User: What is the target, and where is its binding site?

Expert: It is DNA protection during starvation protein 1 from Bacillota, a member of the ferritin-like Dps family. The site is mostly helical, formed by a stretch in the first half of the chain and another at the C-terminus.

User: The target sequence is: MEKLIEQLNAYMANLAVLHRKLQNYHWNVTGPQFFTLHAKLEEYYTHVNEGIDVVAEEILKLQGEPLGTMASYLKIATLKEAENKKISADAVVKSVIADFTTMKKQICDIKAAADAANVYEVSTMADDFIAEYSKAIWMLRQSQE

The starting design, a 63-residue minibinder, is: SMTREEKKRLLRRFLEQMDEAADREDAETFRRVLKELFETFKDDPQAMELSAEVEREMWREAQ

Backbone model:
Amino acid sequence: MEKLIEQLNAYMANLAVLHRKLQNYHWNVTGPQFFTLHAKLEEYYTHVNEGIDVVAEEILKLQGEPLGTMASYLKIATLKEAENKKISADAVVKSVIADFTTMKKQICDIKAAADAANVYEVSTMADDFIAEYSKAIWMLRQSQE
Amino acid sequence: SMTREEKKRLLRRFLEQMDEAADREDAETFRRVLKELFETFKDDPQAMELSAEVEREMWREAQ
């Protein structure tokens, strides 16, 4: 249980960095195709932000302590922040696909740990995240074609 | 030309078609509609604002 809580906090730290990163991209994306990606990035960062609370509440149900400061998140997160500058739509799409793929792998590992511990609610939460990442990655890949 | 509300309705129709294509993993339809959306609005100065408004409305309605 303690290890699962540690994994959940690490995942939440990455969600927090990803939330800021997606919103940074939303402000800074450029190029001729930017307007649909601009709107989609808002949907993505909104869903990621909601996901932070969902994860924190599962940690509390497991009687863990959710991390709640940006300093804590940056200390343990593995995702890299976006730079404070304009970025092309193509570069954003590549970056977001890579990050969603990393997040999908991380939550799949959490699902496996939750299943092994018979923690049904965390396994169900993980399924929801996995489905969202899979659909978003698919859609972003179509936009590259 | 189109009013602001007419543009929003057209954007919404395109986005709904893309979402339906994504649900059935219809890549050809998804890409075709995405291209049509871009060609229709690529030179419209309101495209960024209106696209964001429509996506936000659709997301809230799905809640």

How should I read the results?

Expert: All structures and binding effects here are predictions, not experimental measurements. Changes are always in the binder, and each mutant is built on and compared with the working design, the best so far.

User: What does A22Y do?

Expert: Ala22, in helix 1, sits against target Trp138 and Met139. The mutant scores far below the starting design and cannot be placed reliably on the target. Tyrosine is probably too bulky for this space.

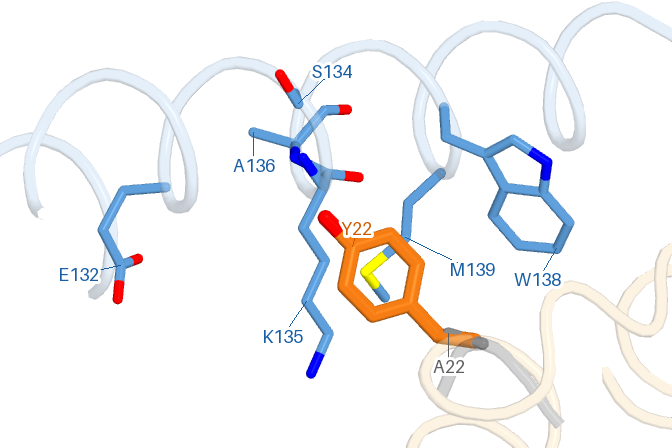
A22Y laid onto the earlier pose near target Lys135, Trp138 and Met139, with the old side chain gray, the new one orange and target residues blue. Here and below, any dashes link polar atoms that lie close in one sampled model; only those that persist from model to model count as bonds in the text.

User: And R31I?

Expert: Arg31, in helix 2, hydrogen-bonds to target Gln142 and lies against Glu145. This change is expected to hurt badly. Isoleucine only grazes Gln142, apparently lacking the reach and polar tip needed here.

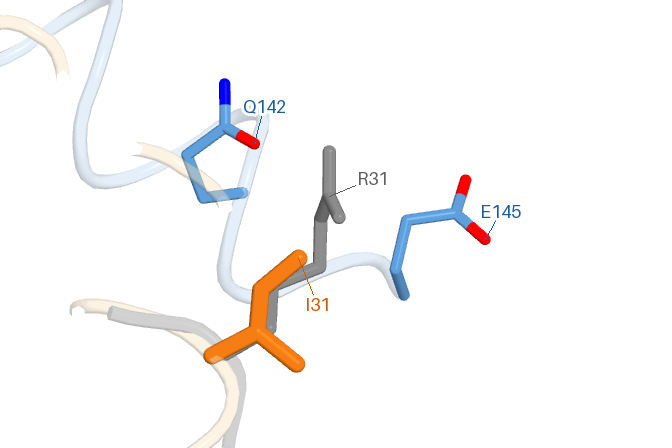
R31I beside target Gln142 and Glu145.

User: What about E55F/W59Y?

Expert: In helix 3, Glu55 touches target Ala39 and sits near the like-charged Glu43, while Trp59 rests on target Thr46. The pair ranks better and becomes the working design. Phe55 covers target Ala39, Lys40 and Glu43; Tyr59 meets Thr46 and His47 and hydrogen-bonds to Glu50. Relieved repulsion and the new bond may both contribute.

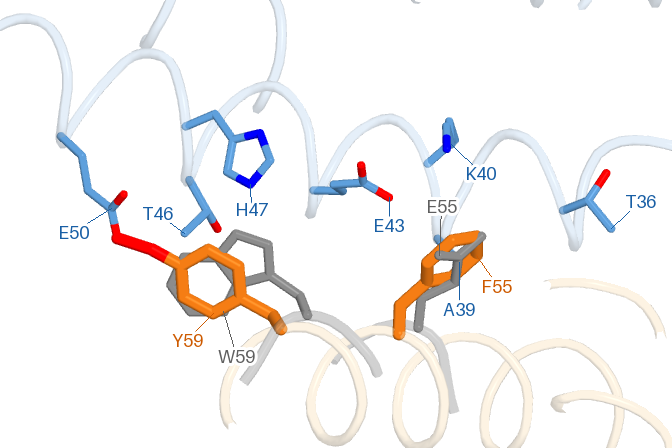
E55F/W59Y with target Ala39, Lys40, Glu43, Thr46, His47 and Glu50.

User: How does D26L fare?

Expert: Asp26, in the loop before helix 2, only brushes target Trp138. The mutant comes out far behind in the prediction, with no dependable placement. Target contacts do not explain this; aspartate may stabilize the start of the binder's helix.

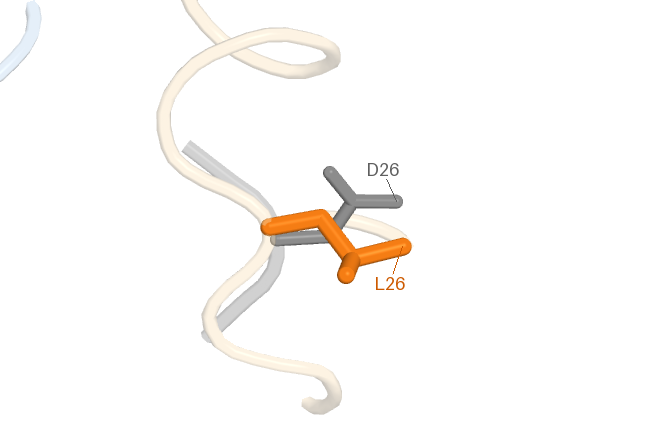
D26L laid onto the earlier pose, with no target residue close enough to draw.

User: And D23L/M48N?

Expert: Asp23, in helix 1, forms a salt bridge with target Lys135; Met48, in helix 3, touches target Phe34 and His38. Together the changes rank far worse. Leu23 finds no lasting partner and Asn48 keeps only His38, so either loss could be responsible.

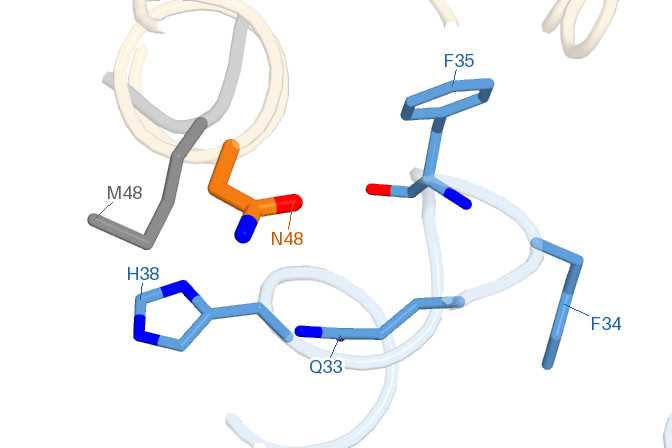
M48N near target Gln33, Phe34, Phe35 and His38.

User: What happens with R31L/Y59F?

Expert: Arg31 hydrogen-bonds to target Gln142, and Tyr59 to target Glu50. This mutant scores far below the working design, and its binding mode is uncertain. Neither new side chain can make those bonds, though their separate costs are unknown.

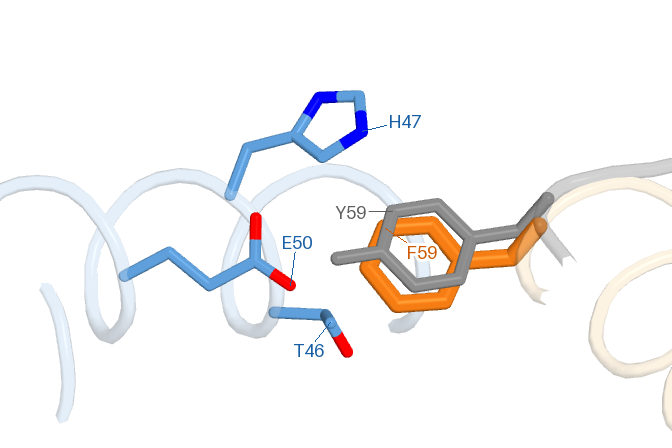
Y59F near target Thr46, His47 and Glu50.

User: And D19Y/F55L?

Expert: Asp19, in helix 1, now just skims target Lys135, while Phe55 covers target Ala39, Lys40 and Glu43. The combination is expected to hurt. Tyr19 hydrogen-bonds to Lys40 and Glu43 and touches target Met139, but Leu55 loses Glu43 and binder Tyr59 leaves target Thr46. Extra hydrogen bonds evidently do not guarantee a gain.

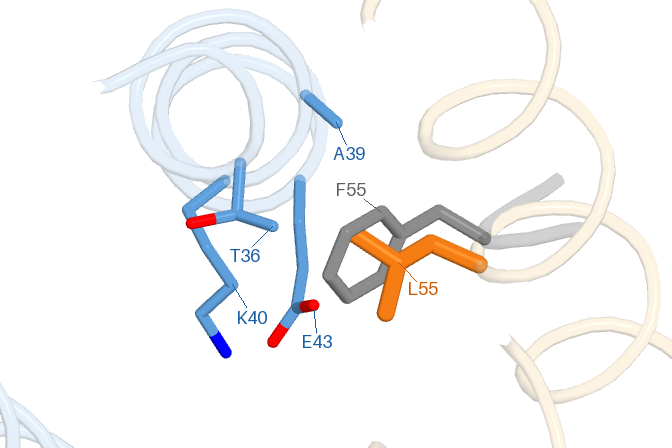
F55L with target Thr36, Ala39, Lys40 and Glu43.

User: What does E25Y/F38W do?

Expert: Glu25, in the loop, leans on target Trp138, and Phe38, in helix 2, touches target Pro32. The mutant ranks worse. Tyr25 keeps Trp138, while Trp38 shifts to target Gln33 and hydrogen-bonds to its backbone. These contacts offer no clear explanation.

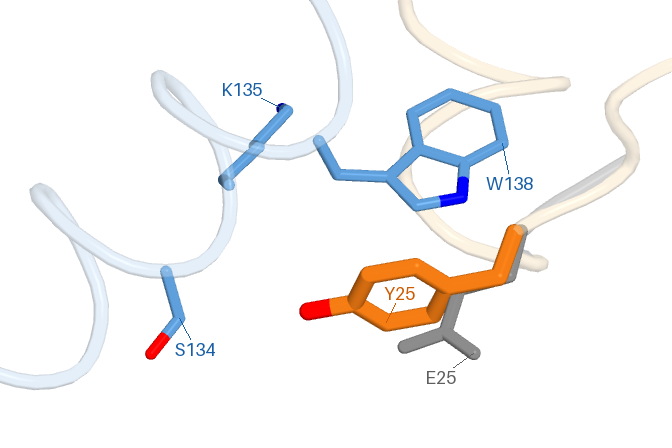
E25Y near target Ser134, Lys135 and Trp138.

User: How about F41I?

Expert: Phe41, in helix 2, lies against target Phe35. Isoleucine comes out far behind in the prediction. It only grazes target Thr36, and binder Leu37 and Ala47 also lose Phe35. The ring probably holds this hydrophobic cluster together.

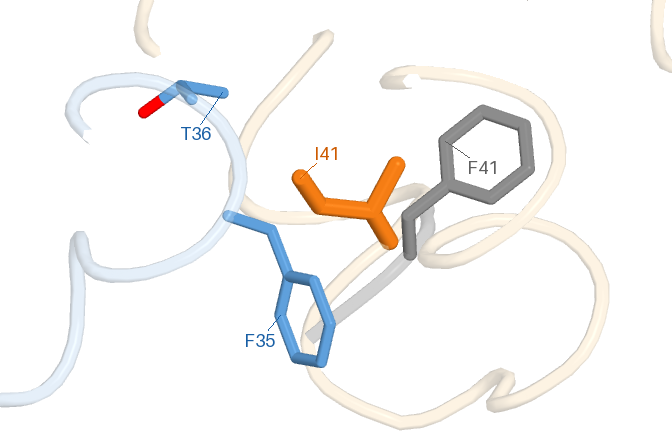
F41I beside target Phe35 and Thr36.

User: And A52L?

Expert: Ala52, in helix 3, hardly reaches target Ala39 and Glu42. The mutant scores above the working design and replaces it. Leucine settles against target His38 and Ala39, probably filling space that alanine leaves empty.

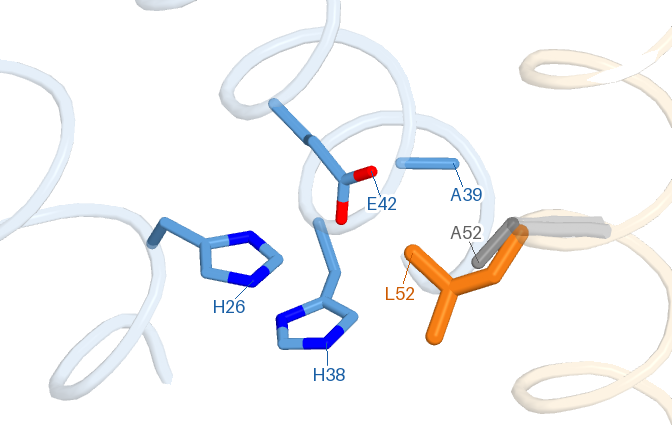
A52L with target His26, His38, Ala39 and Glu42.

User: What about F30P/R31N?

Expert: Phe30, in helix 2, contacts target Trp138, Met139 and Gln142, and Arg31 bonds to that glutamine. The pair ranks far worse, with no trustworthy docked structure. Proline may distort the helix, and asparagine may be too short to replace arginine.

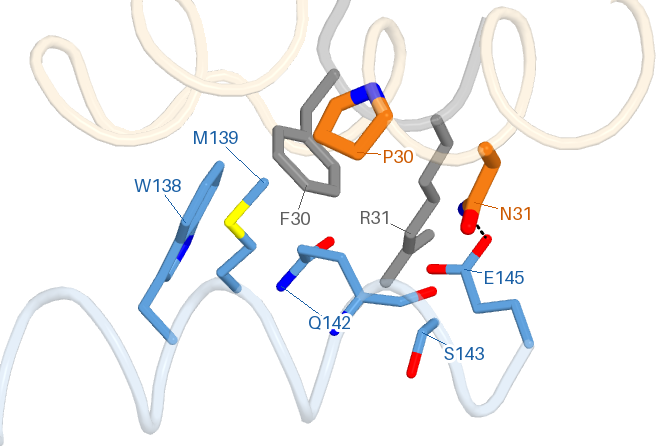
F30P/R31N near target Trp138, Met139, Gln142, Ser143 and Glu145.

User: And F30L?

Expert: This replaces the ring lying against target Trp138, Met139 and Gln142. It is expected to hurt greatly. Leucine touches the same residues, but binder Ala22 loses Met139 and binder Tyr59 loses target His47. The ring's size and flat shape seem to matter for seating the binder.

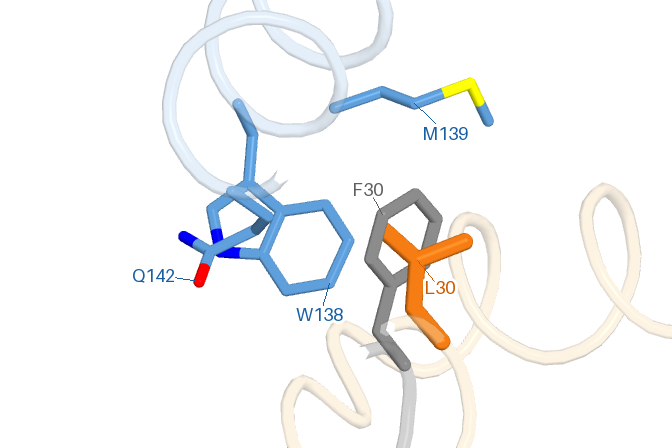
F30L with target Trp138, Met139 and Gln142.

User: What does D23N do?

Expert: Asp23 pairs with the charge of target Lys135. The mutant ranks about the same, so the working design stands. Asparagine hydrogen-bonds to that lysine, suggesting that a neutral polar partner is enough.

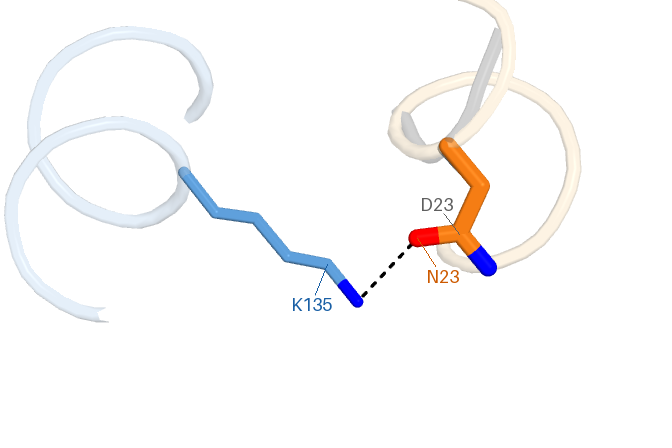
D23N beside target Lys135.

User: And F30P alone?

Expert: Again the ring against target Trp138, Met139 and Gln142 is removed. The mutant scores far below the working design and has no reliable placement. Proline is therefore damaging even with Arg31 intact, plausibly through lost packing and a strained helix.

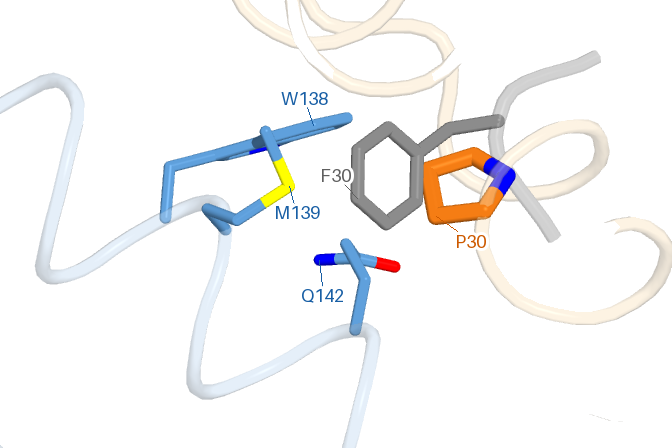
F30P near target Trp138, Met139 and Gln142.

User: What about F55L alone?

Expert: Phe55 now touches target Ala39 and Lys40. Leucine comes out ahead in the prediction and is carried forward. It keeps both contacts, and binder Tyr59 gains target Glu43, perhaps because helix 3 settles differently. The earlier D19Y/F55L setback could reflect Tyr19 or the absence of Leu52.

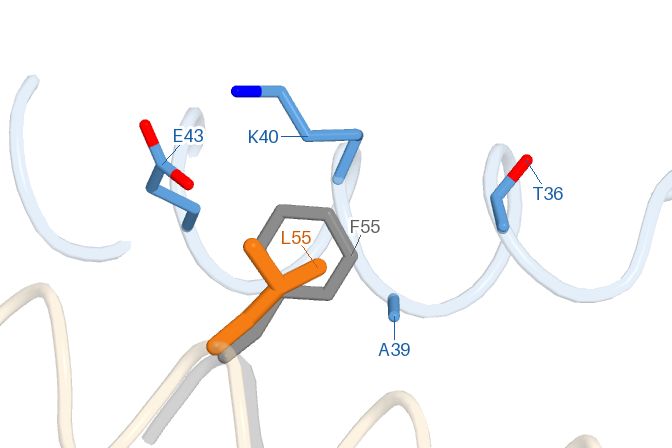
F55L with target Thr36, Ala39, Lys40 and Glu43.

User: And R31K/L52A?

Expert: Arg31 engages target Gln142 and Glu145, while Leu52 spans target His38, Ala39 and Glu42. This pair ranks worse. Lysine forms a salt bridge with Glu145 but loses Gln142, alanine keeps only Ala39, and binder Tyr59 loses target Glu43 and Thr46. Both changes may contribute.

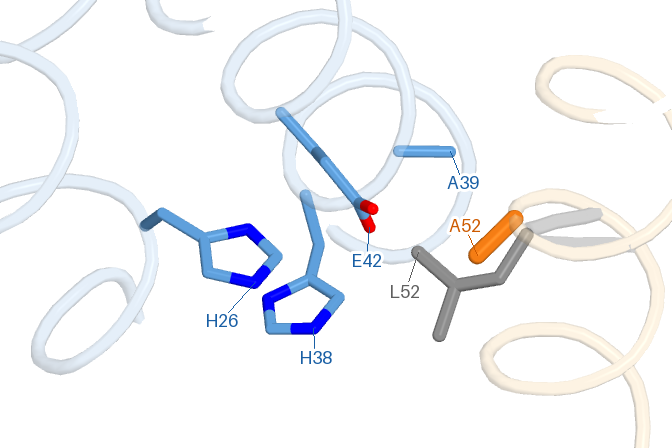
L52A with target His26, His38, Ala39 and Glu42.

User: How does E25L fare?

Expert: Glu25 rests against target Trp138. The mutant scores about level with the working design and is not kept. Leucine makes the same contact, so the charge seems dispensable.

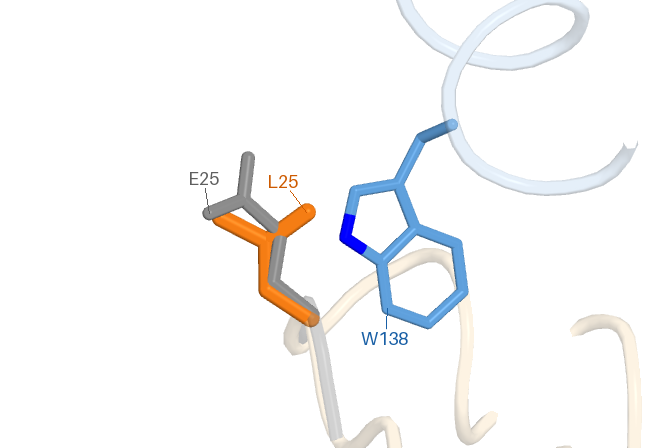
E25L beside target Trp138.

User: Which design is best overall?

Expert: The one carrying A52L/E55L/W59Y, all in helix 3. It ranks far better than the start, with a confidently predicted interface.

Its sequence is: SMTREEKKRLLRRFLEQMDEAADREDAETFRRVLKELFETFKDDPQAMELSLEVLREMYREAQ

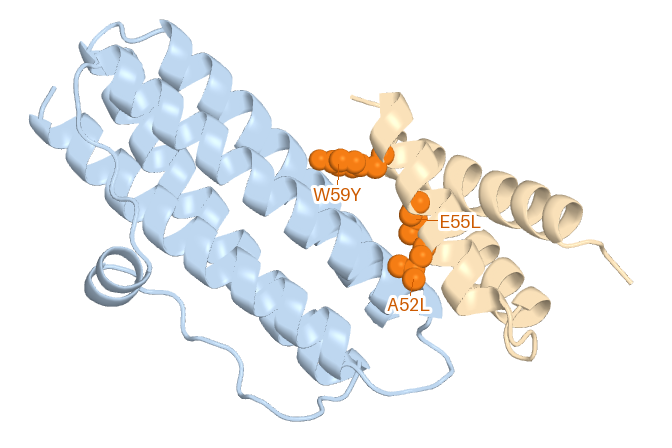
The final complex, with the target pale blue, the binder pale orange and side chains that differ from the start as orange spheres.

User: What does this target want from a binder?

Expert: The predictions favor two aromatic anchors: binder Phe30 against target Trp138 and Met139, and binder Phe41 against target Phe35. They also favor a small residue at binder position 22, aspartate in the loop at 26, and Arg31 reaching target Gln142.

Along helix 3, they favor leucines at 52 and 55 around target Ala39. Tyr59 bonds to target Glu50, though its benefit is never isolated. Binder position 23 accepts aspartate or asparagine opposite target Lys135, and position 25 accepts glutamate or leucine.

They disfavor bulk at 22, aliphatic replacements for the anchors or Arg31, leucine at 26, proline at 30, and probably a negative charge at 55 beside target Glu43.